# Nanobody substitutions against a leucine-responsive regulatory protein

The target was the leucine-responsive regulatory protein from Pseudomonas.

Target sequence: MSETPCWRRLKRLEENGFISRYEAVLNKEALGYGIKAFVQLSVDAHTVEATRELEEKIKSHSGVFSFHNVTGDCDFIIQLICKNIDDYSFFIDKTLRDIPSIRKIKTFISLREITQNNHLNI

Starting nanobody, numbered sequentially along the chain: QVQLVESGGGLVQPGGSLRLSCAASGFTLSYYSINWYRQVPGQGLEWVTSIYTDGSTEYADSVKGRFTVSRDNPKSTVSLQMNSLKPEDTGVYYCMALLIGLTVELHWGQGTQVTVSS

In silico complex, binder last:
């Protein structure tokens, strides 16, 4: 298999919009991140503007790996990657300072990641 | 039953001083950080200052050098000394107790009114 057909096939996929981006899967432990947390938020935001400001403030934090508005007993779930428990506590404290509309926080610390799948299996 | 009660609010002239108190009952204050927020008329709730379990403090830029927060864990109280008060400091002041663990406990007081006007 020659290199020329492979890189041209990739280039064509990019140009046609089938590939929108490339991602690397990082070794978080080698980077010093020891904790993954799933943080549930319940908020009392009364306007679309207040909700958008909340969303921008949270997603700008460097440890936020994913951030979803969800159904059920909370409003948002954050997947947070932290170095240690102190780093988690700093995130919570800063978030509450910046977003006083947060009524409740509940966190689940990941003990073991059983699988991680970042693509569709067809 | 967890309770926080603020007191010490009132009417004061610009440049004056007030001392707010936040009294805790139903929980052990030493395990909680205490956070002061204010509701300014026509604006949202804004953070003012925090005092942590180790006694360290942080202040919003708008109040640095004018406000001092302190805690007295044996008396289950936190105090906010407000000096050199300005009309823009007018609002309802709330204390909030925060315990960070696997579940985050947030407990809010009912607020005390501070009015700074001549």
């Amino acid at each position: 298999m020659s290199e020329t057909p492979c890189w041209r096939r990739l280039k064509r996929l990019e140009e046609n919009g089938f590939i929108s981006r490339y991602e690397a899967v990082l070794n978080k432990e080698a980077l010093g991140y020891g904790i993954k947390a799933f943080v549930q938020l319940s908020v009392d935001a009364h306007t679309v503007e207040a909700t958008r400001e909340l969303e921008e403030k949270i997603k700008s934090h460097s440890g936020v790996f994913s951030f979803h508005n969800v159904t059920g007993d909370c409003d948002f779930i954050i997947q947070l990657i932290c170095k240690n428990i102190d780093d988690y506590s700093f995130f919570i404290d800063k978030t509450l300072r910046d977003i006083p509309s947060i009524r409740k926080i509940k966190t689940f610390i990941s003990l073991r990641e059983i699988t991680q799948n970042n693509h569709l299996n067809i | 039953q967890v309770q926080l009660v603020e007191s010490g609010g009132g009417l004061v002239q610009p440049g004056g001083s007030l001392r707010l108190s936040c009294a805790a009952s139903g929980f052990t204050l030493s395990y909680y950080s205490i956070n002061w927020y204010r509701q300014v008329p026509g604006q949202g709730l804004e953070w003012v200052t925090s005092i942590y379990t180790d006694g360290s403090t942080e202040y919003a830029d708008s109040v640095k050098g004018r406000f001092t927060v302190s805690r007295d864990n044996p008396k289950s109280t936190v105090s906010l000394q407000m000096n050199s008060l300005k009309p823009e400091d007018t609002g309802v002041y709330y204390c909030m107790a925060l315990l960070i663990g696997l579940t985050v406990e947030l407990h809010w007081g009912q607020g005390t009114q501070v009015t700074v006007s001549s």

All structures and binding effects described here were predicted by computation, and none was measured.

## Round 1: L102H

L102H, in the binder's CDR3, was strongly disfavored by the calculation. Leu102 had formed a backbone-to-backbone hydrogen bond with target Thr107, but the histidine variant could not be placed reliably on the target. That bond alone did not explain why the side chain mattered. The starting design remained the current lead.

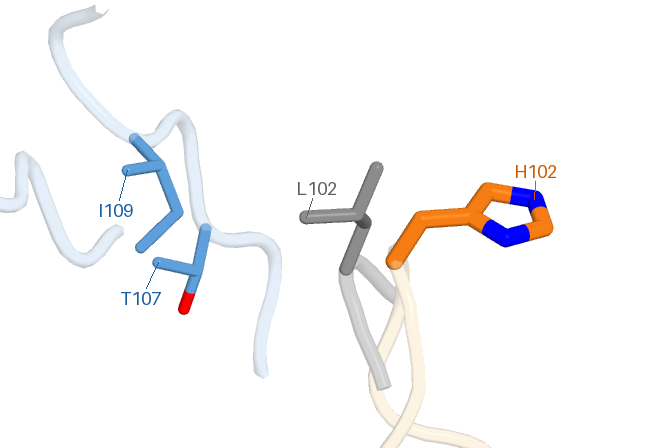
L102H near target Thr107 and Ile109, with the old side chain in gray, the new one in orange and target residues in blue. The close-ups each come from a single predicted structure, whose polar contacts are dashed; a bond that most other predictions lack is treated as absent in the text.

## Round 2: V104T

The calculation favored V104T, and this variant became the current lead. In CDR3, Val104 had packed against target Ile92 and Ile105 and hydrogen-bonded to Ile105 through the backbone. Threonine, similar in shape but with a hydroxyl replacing one methyl, kept both Ile105 interactions and lost the Ile92 contact. These contacts gave no clear reason for the gain.

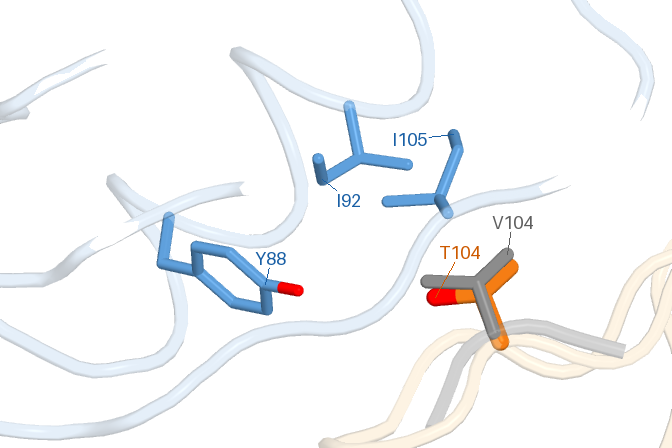
V104T with target Tyr88, Ile92 and Ile105.

## Round 3: L98F and I100L

Together, the CDR3 substitutions L98F and I100L were computed to be highly unfavorable. Binder Leu98 had rested against target Leu96, and binder Ile100 against Tyr88, Ser89, Ile92 and Asp93 of a target helix. No dependable complex emerged, and this round could not separate the two effects.

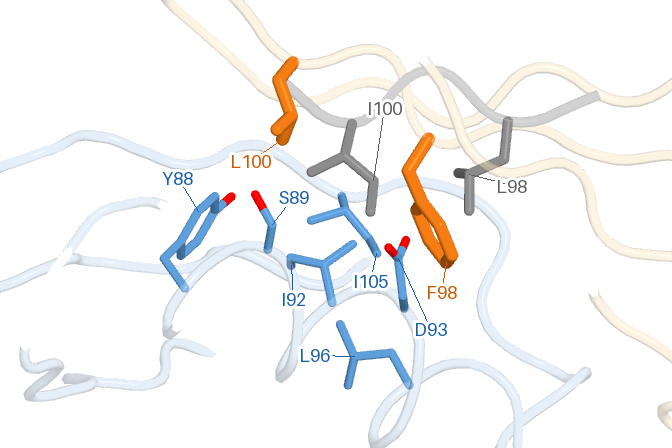
L98F and I100L with target Tyr88, Ser89, Ile92, Asp93, Leu96 and Ile105.

## Round 4: N35D and L106Y

Pairing N35D in CDR1 with L106Y in CDR3 was also strongly disfavored. Binder Asn35 had grazed target Asp93, while Leu106 had packed against target Leu96 and Arg103. The variant's position on the target was uncertain. Repulsion between the two aspartates, crowding by the tyrosine, or both could have been responsible.

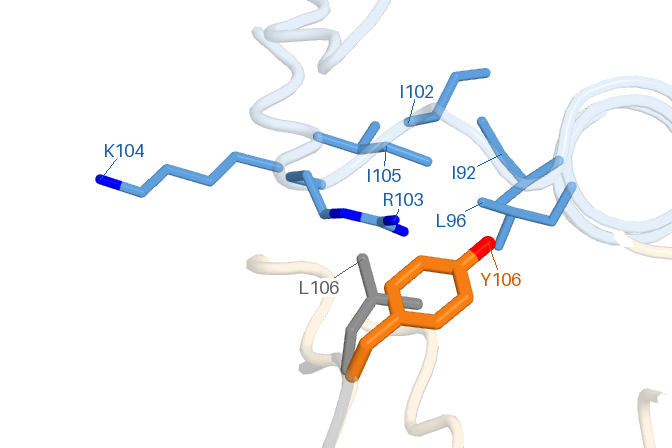
L106Y, with the variant overlaid on the earlier design's pose, near target Ile92, Leu96, Ile102, Arg103, Lys104 and Ile105.

## Round 5: I100W

I100W was computed to be very unfavorable. Isoleucine had fitted against the target helix at Tyr88, Ser89, Ile92 and Asp93, whereas tryptophan gave no reliable binding arrangement. Its large, flat ring probably could not reproduce that fit.

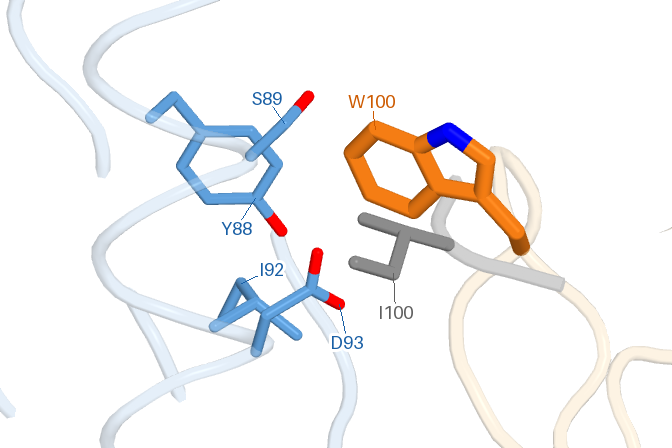
I100W with target Tyr88, Ser89, Ile92 and Asp93.

## Round 6: I100L

On its own, I100L was heavily disfavored by the calculation, and again no credible complex was found. Leucine matches isoleucine in size and hydrophobicity but branches one carbon farther from the backbone, so the target helix appeared to select for shape. This substitution could have accounted for round 3 without any contribution from L98F.

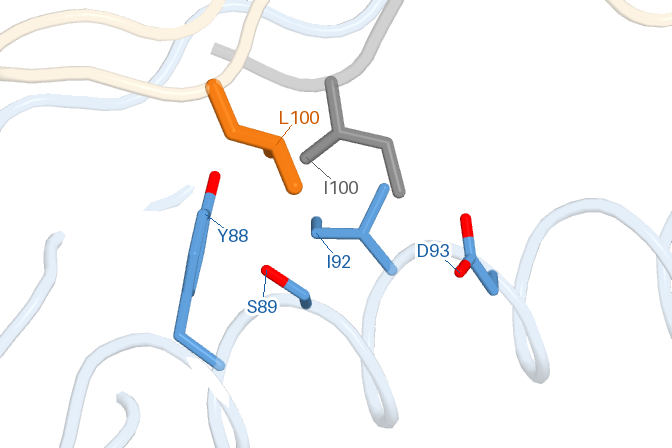
I100L beside target Tyr88, Ser89, Ile92 and Asp93.

## Round 7: I34M and T103Q

The combination of I34M and T103Q was computed to be favorable and joined V104T in the current lead. Binder position 34, in CDR1, had no persistent target contact before or after. In CDR3, Gln103 only brushed target Ile105 and Lys106, as threonine had. The contacts left the gain unexplained, and neither substitution could be credited alone.

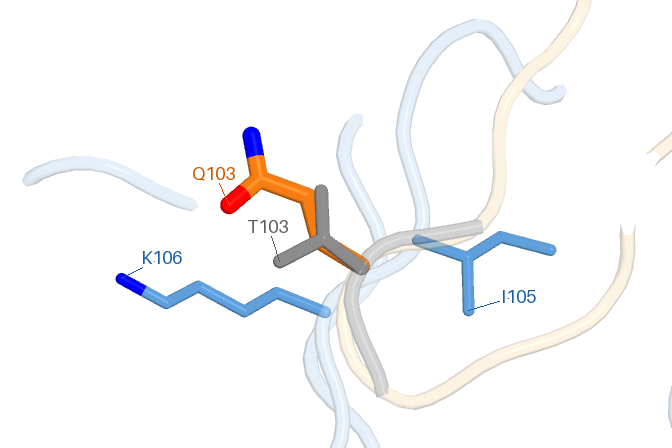
T103Q with target Ile105 and Lys106.

## Round 8: L98I

The calculation strongly disfavored L98I. Isoleucine still lay against target Leu96, as leucine had, but binder Thr104 lost its packing with target Ile105. Branching closer to the backbone may have shifted CDR3 enough to disturb a contact farther along the loop.

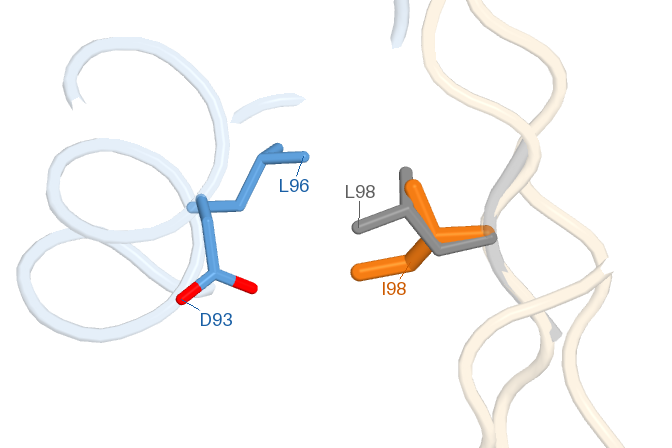
L98I with target Asp93 and Leu96.

## Round 9: Q103L

Q103L was computed to be roughly neutral and was not kept. Where glutamine had skimmed target Ile105 and Lys106, leucine packed against Lys106, presumably along its hydrocarbon stem. The closer contact brought no predicted advantage, suggesting a tolerant position.

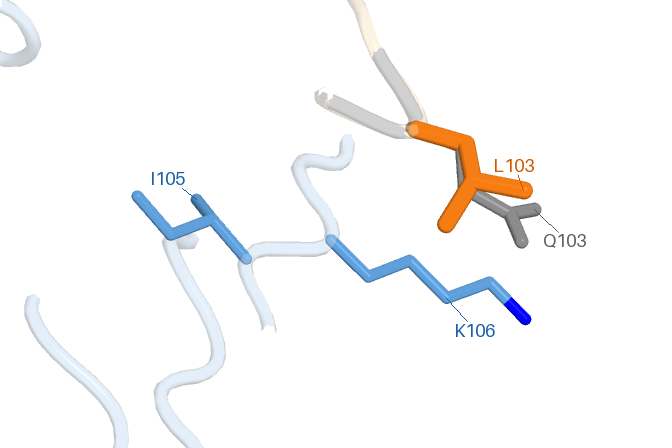
Q103L with target Ile105 and Lys106.

## Round 10: S50L

S50L, in CDR2, was disfavored. Serine had made slight contact with target Arg97, and leucine instead grazed target Asp93. Binder Glu58 also no longer sat close to Asp93, but relieving that like-charge pairing did not rescue the variant. A bulky nonpolar group may have fitted poorly beside these charged residues.

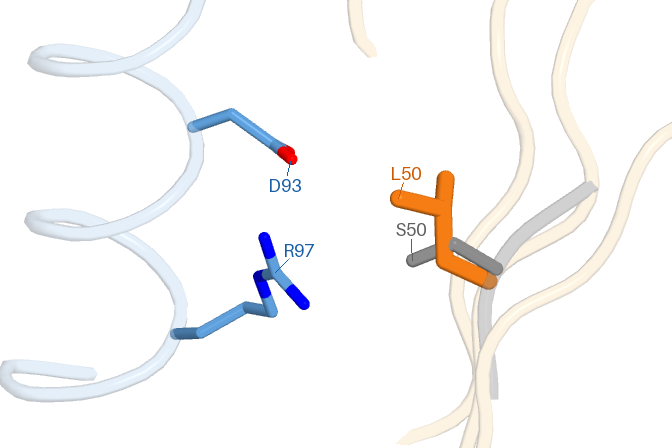
S50L with target Asp93 and Arg97.

## Round 11: Y52W

The CDR2 substitution Y52W was computed to be unfavorable. Tyr52 had hydrogen-bonded to target Asp93 and Arg97 and packed against Asp93. Tryptophan kept only a hydrogen bond to Asp93, and binder Glu58 was again no longer near that residue. A tyrosine hydroxyl can both donate and accept hydrogen bonds, whereas tryptophan's ring NH only donates, which plausibly explained the lost link to Arg97.

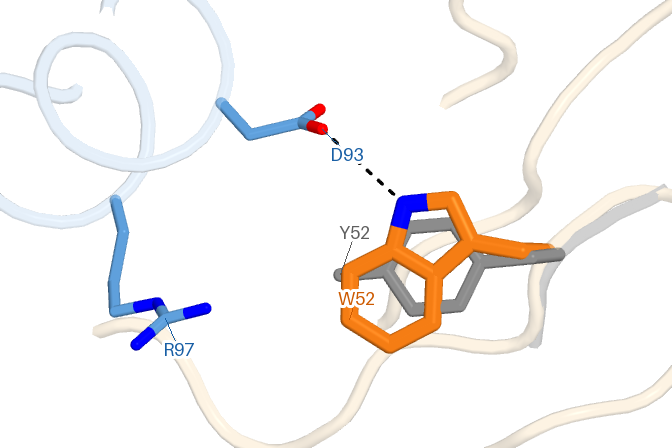
Y52W with target Asp93 and Arg97.

## Round 12: I100Y

I100Y was strongly disfavored by the calculation. As with tryptophan and leucine, no trustworthy complex was obtained. This reinforced the inference that the target surface formed by Tyr88, Ser89, Ile92 and Asp93 suited isoleucine's particular shape.

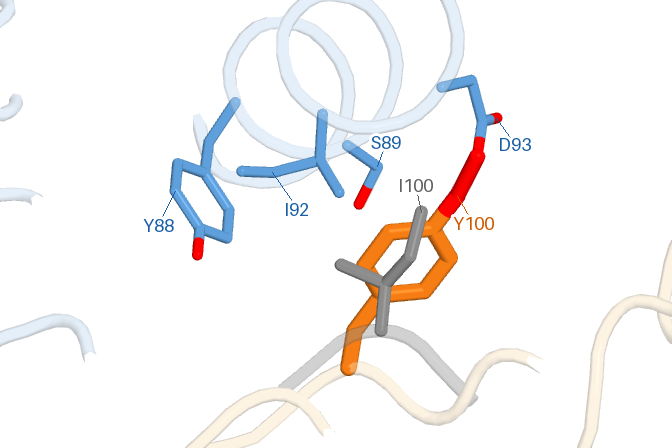
I100Y against target Tyr88, Ser89, Ile92 and Asp93.

## Round 13: L106I

The calculation favored L106I, which was added to the current lead. Binder Leu106 had packed against target Leu96 and Arg103. Isoleucine kept Leu96 and exchanged Arg103 for Ile105, while the binder's framework Trp108 gained contact with target Pro100. The altered branching probably seated this end of CDR3 better on the target's nonpolar residues.

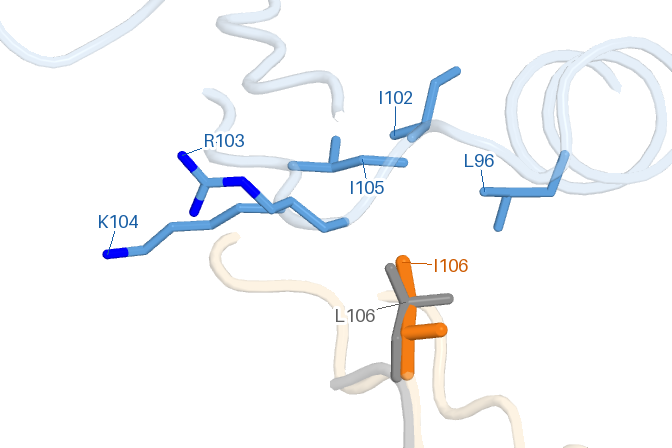
L106I with target Leu96, Ile102, Arg103, Lys104 and Ile105.

## Round 14: I100L and L102P

Combined, I100L and L102P were computed to be highly unfavorable. Binder Ile100 had packed against the target helix, and Leu102 now lay against target Thr107 and Ile109 as well as making its backbone bond. The variant had no well-defined placement. Proline lacks a backbone NH and could disrupt strand pairing, but I100L had already been strongly disfavored alone, so proline's share was unknown.

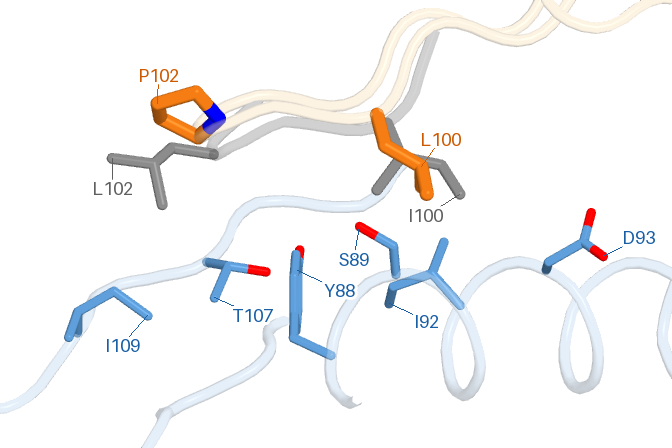
I100L and L102P, with the variant overlaid on the earlier design's pose, near target Tyr88, Ser89, Ile92, Asp93, Thr107 and Ile109.

## Round 15: L102H

Introduced into the current lead, L102H was once more strongly disfavored. This time a complex could be modelled. Histidine kept the backbone pairing with target Thr107 and added a hydrogen bond to that residue's backbone, but it packed against target Lys106 and Phe108 instead of Thr107 and Ile109.

Elsewhere, binder Ile100 lost contact with target Asp93, Gly101 lost its backbone hydrogen bond to target Tyr88, and Trp108 no longer met target Pro100. The extra hydrogen bond apparently came at the cost of the loop's overall fit.

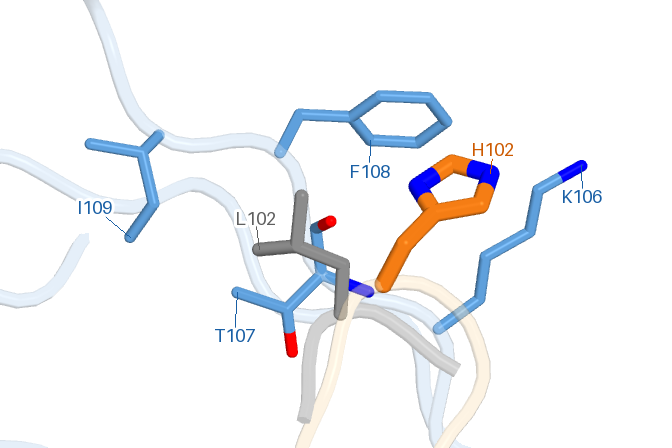
L102H with target Lys106, Thr107, Phe108 and Ile109.

## Round 16: S50A

S50A was neither favored nor disfavored, and the current lead kept serine. Alanine gave up the marginal contact with target Arg97 and made no lasting new one. Taken with S50L, this suggested that small size mattered more here than the hydroxyl.

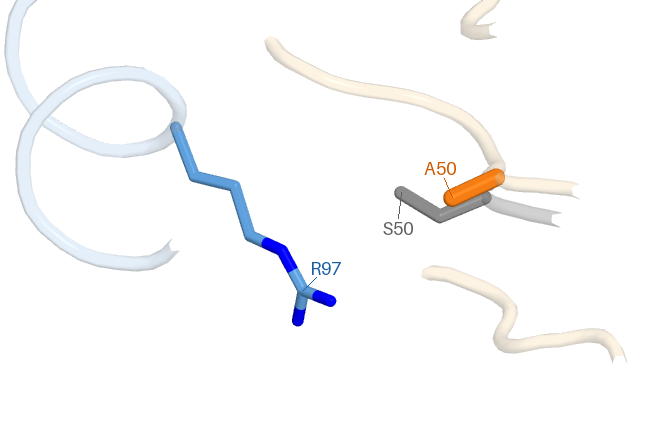
S50A with target Arg97.

## Round 17: E58L

The calculation was essentially indifferent to E58L in CDR2, which was not carried forward. Glutamate had formed a salt bridge with target Arg97 while sitting near the like-charged target Asp93. Leucine removed both interactions and packed against Arg97, and binder Trp108 lost contact with target Pro100. The gains and losses may have cancelled.

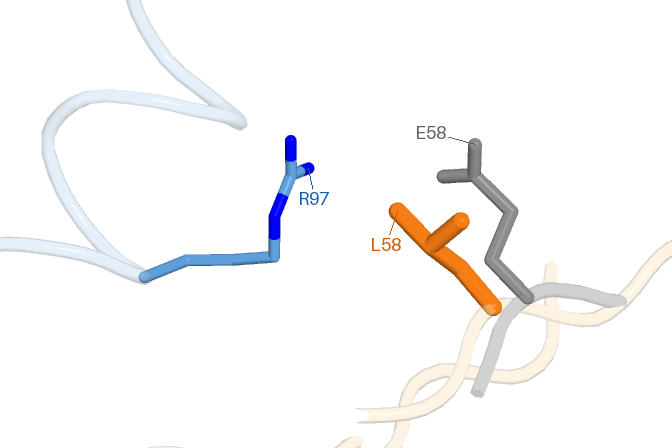
E58L with target Arg97.

## Round 18: L102D

L102D was computed to be very unfavorable. Leucine had paired with the backbone of target Thr107 and packed against Thr107 and Ile109, whereas the aspartate variant could not be positioned with confidence. Like histidine, this short, charged side chain was probably a poor replacement for nonpolar packing.

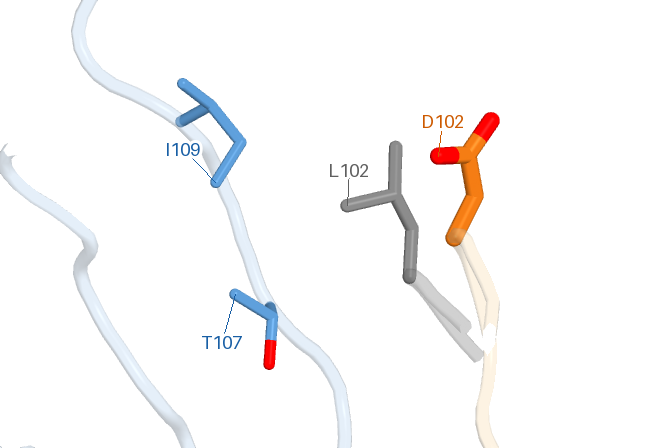
L102D, with the variant overlaid on the earlier design's pose, near target Thr107 and Ile109.

## The final design and what the target wants

The best design overall came from round 13 and carried I34M, T103Q, V104T and L106I. The calculation strongly favored it over the start, although its modelled interface was only moderately certain.

Final nanobody: QVQLVESGGGLVQPGGSLRLSCAASGFTLSYYSMNWYRQVPGQGLEWVTSIYTDGSTEYADSVKGRFTVSRDNPKSTVSLQMNSLKPEDTGVYYCMALLIGLQTEIHWGQGTQVTVSS

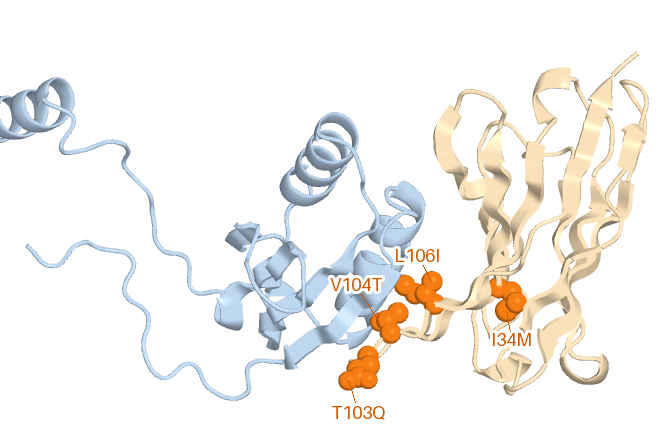
The whole final complex, with the target in pale blue, the binder in pale orange and side chains that differ from the start as orange spheres.

The predictions favored a CDR3 that packed against the target helix while pairing, through the backbones of Leu102 and Thr104, with target strand residues Thr107 and Ile105. Shape appeared decisive: leucine at binder position 98 and isoleucine at 100 against the helix, leucine at 102 against target Ile109, and isoleucine at 106 against target Leu96 and Ile105. Threonine was preferred to valine at 104, while 103 accepted glutamine or leucine.

Around target Asp93 and Arg97, the predictions favored tyrosine at binder position 52 and a small residue at 50, with either glutamate or leucine at 58. The binder's framework residues Tyr37, Leu45, Trp47 and Trp108 covered the target region spanning Leu96, Arg97 and Pro100, and Gly101 hydrogen-bonded to target Tyr88, but none of these was varied.

The calculations argued against swapping leucine and isoleucine at binder positions 98 or 100, aromatic rings at 100, histidine or aspartate at 102, and added bulk at 50 or 52.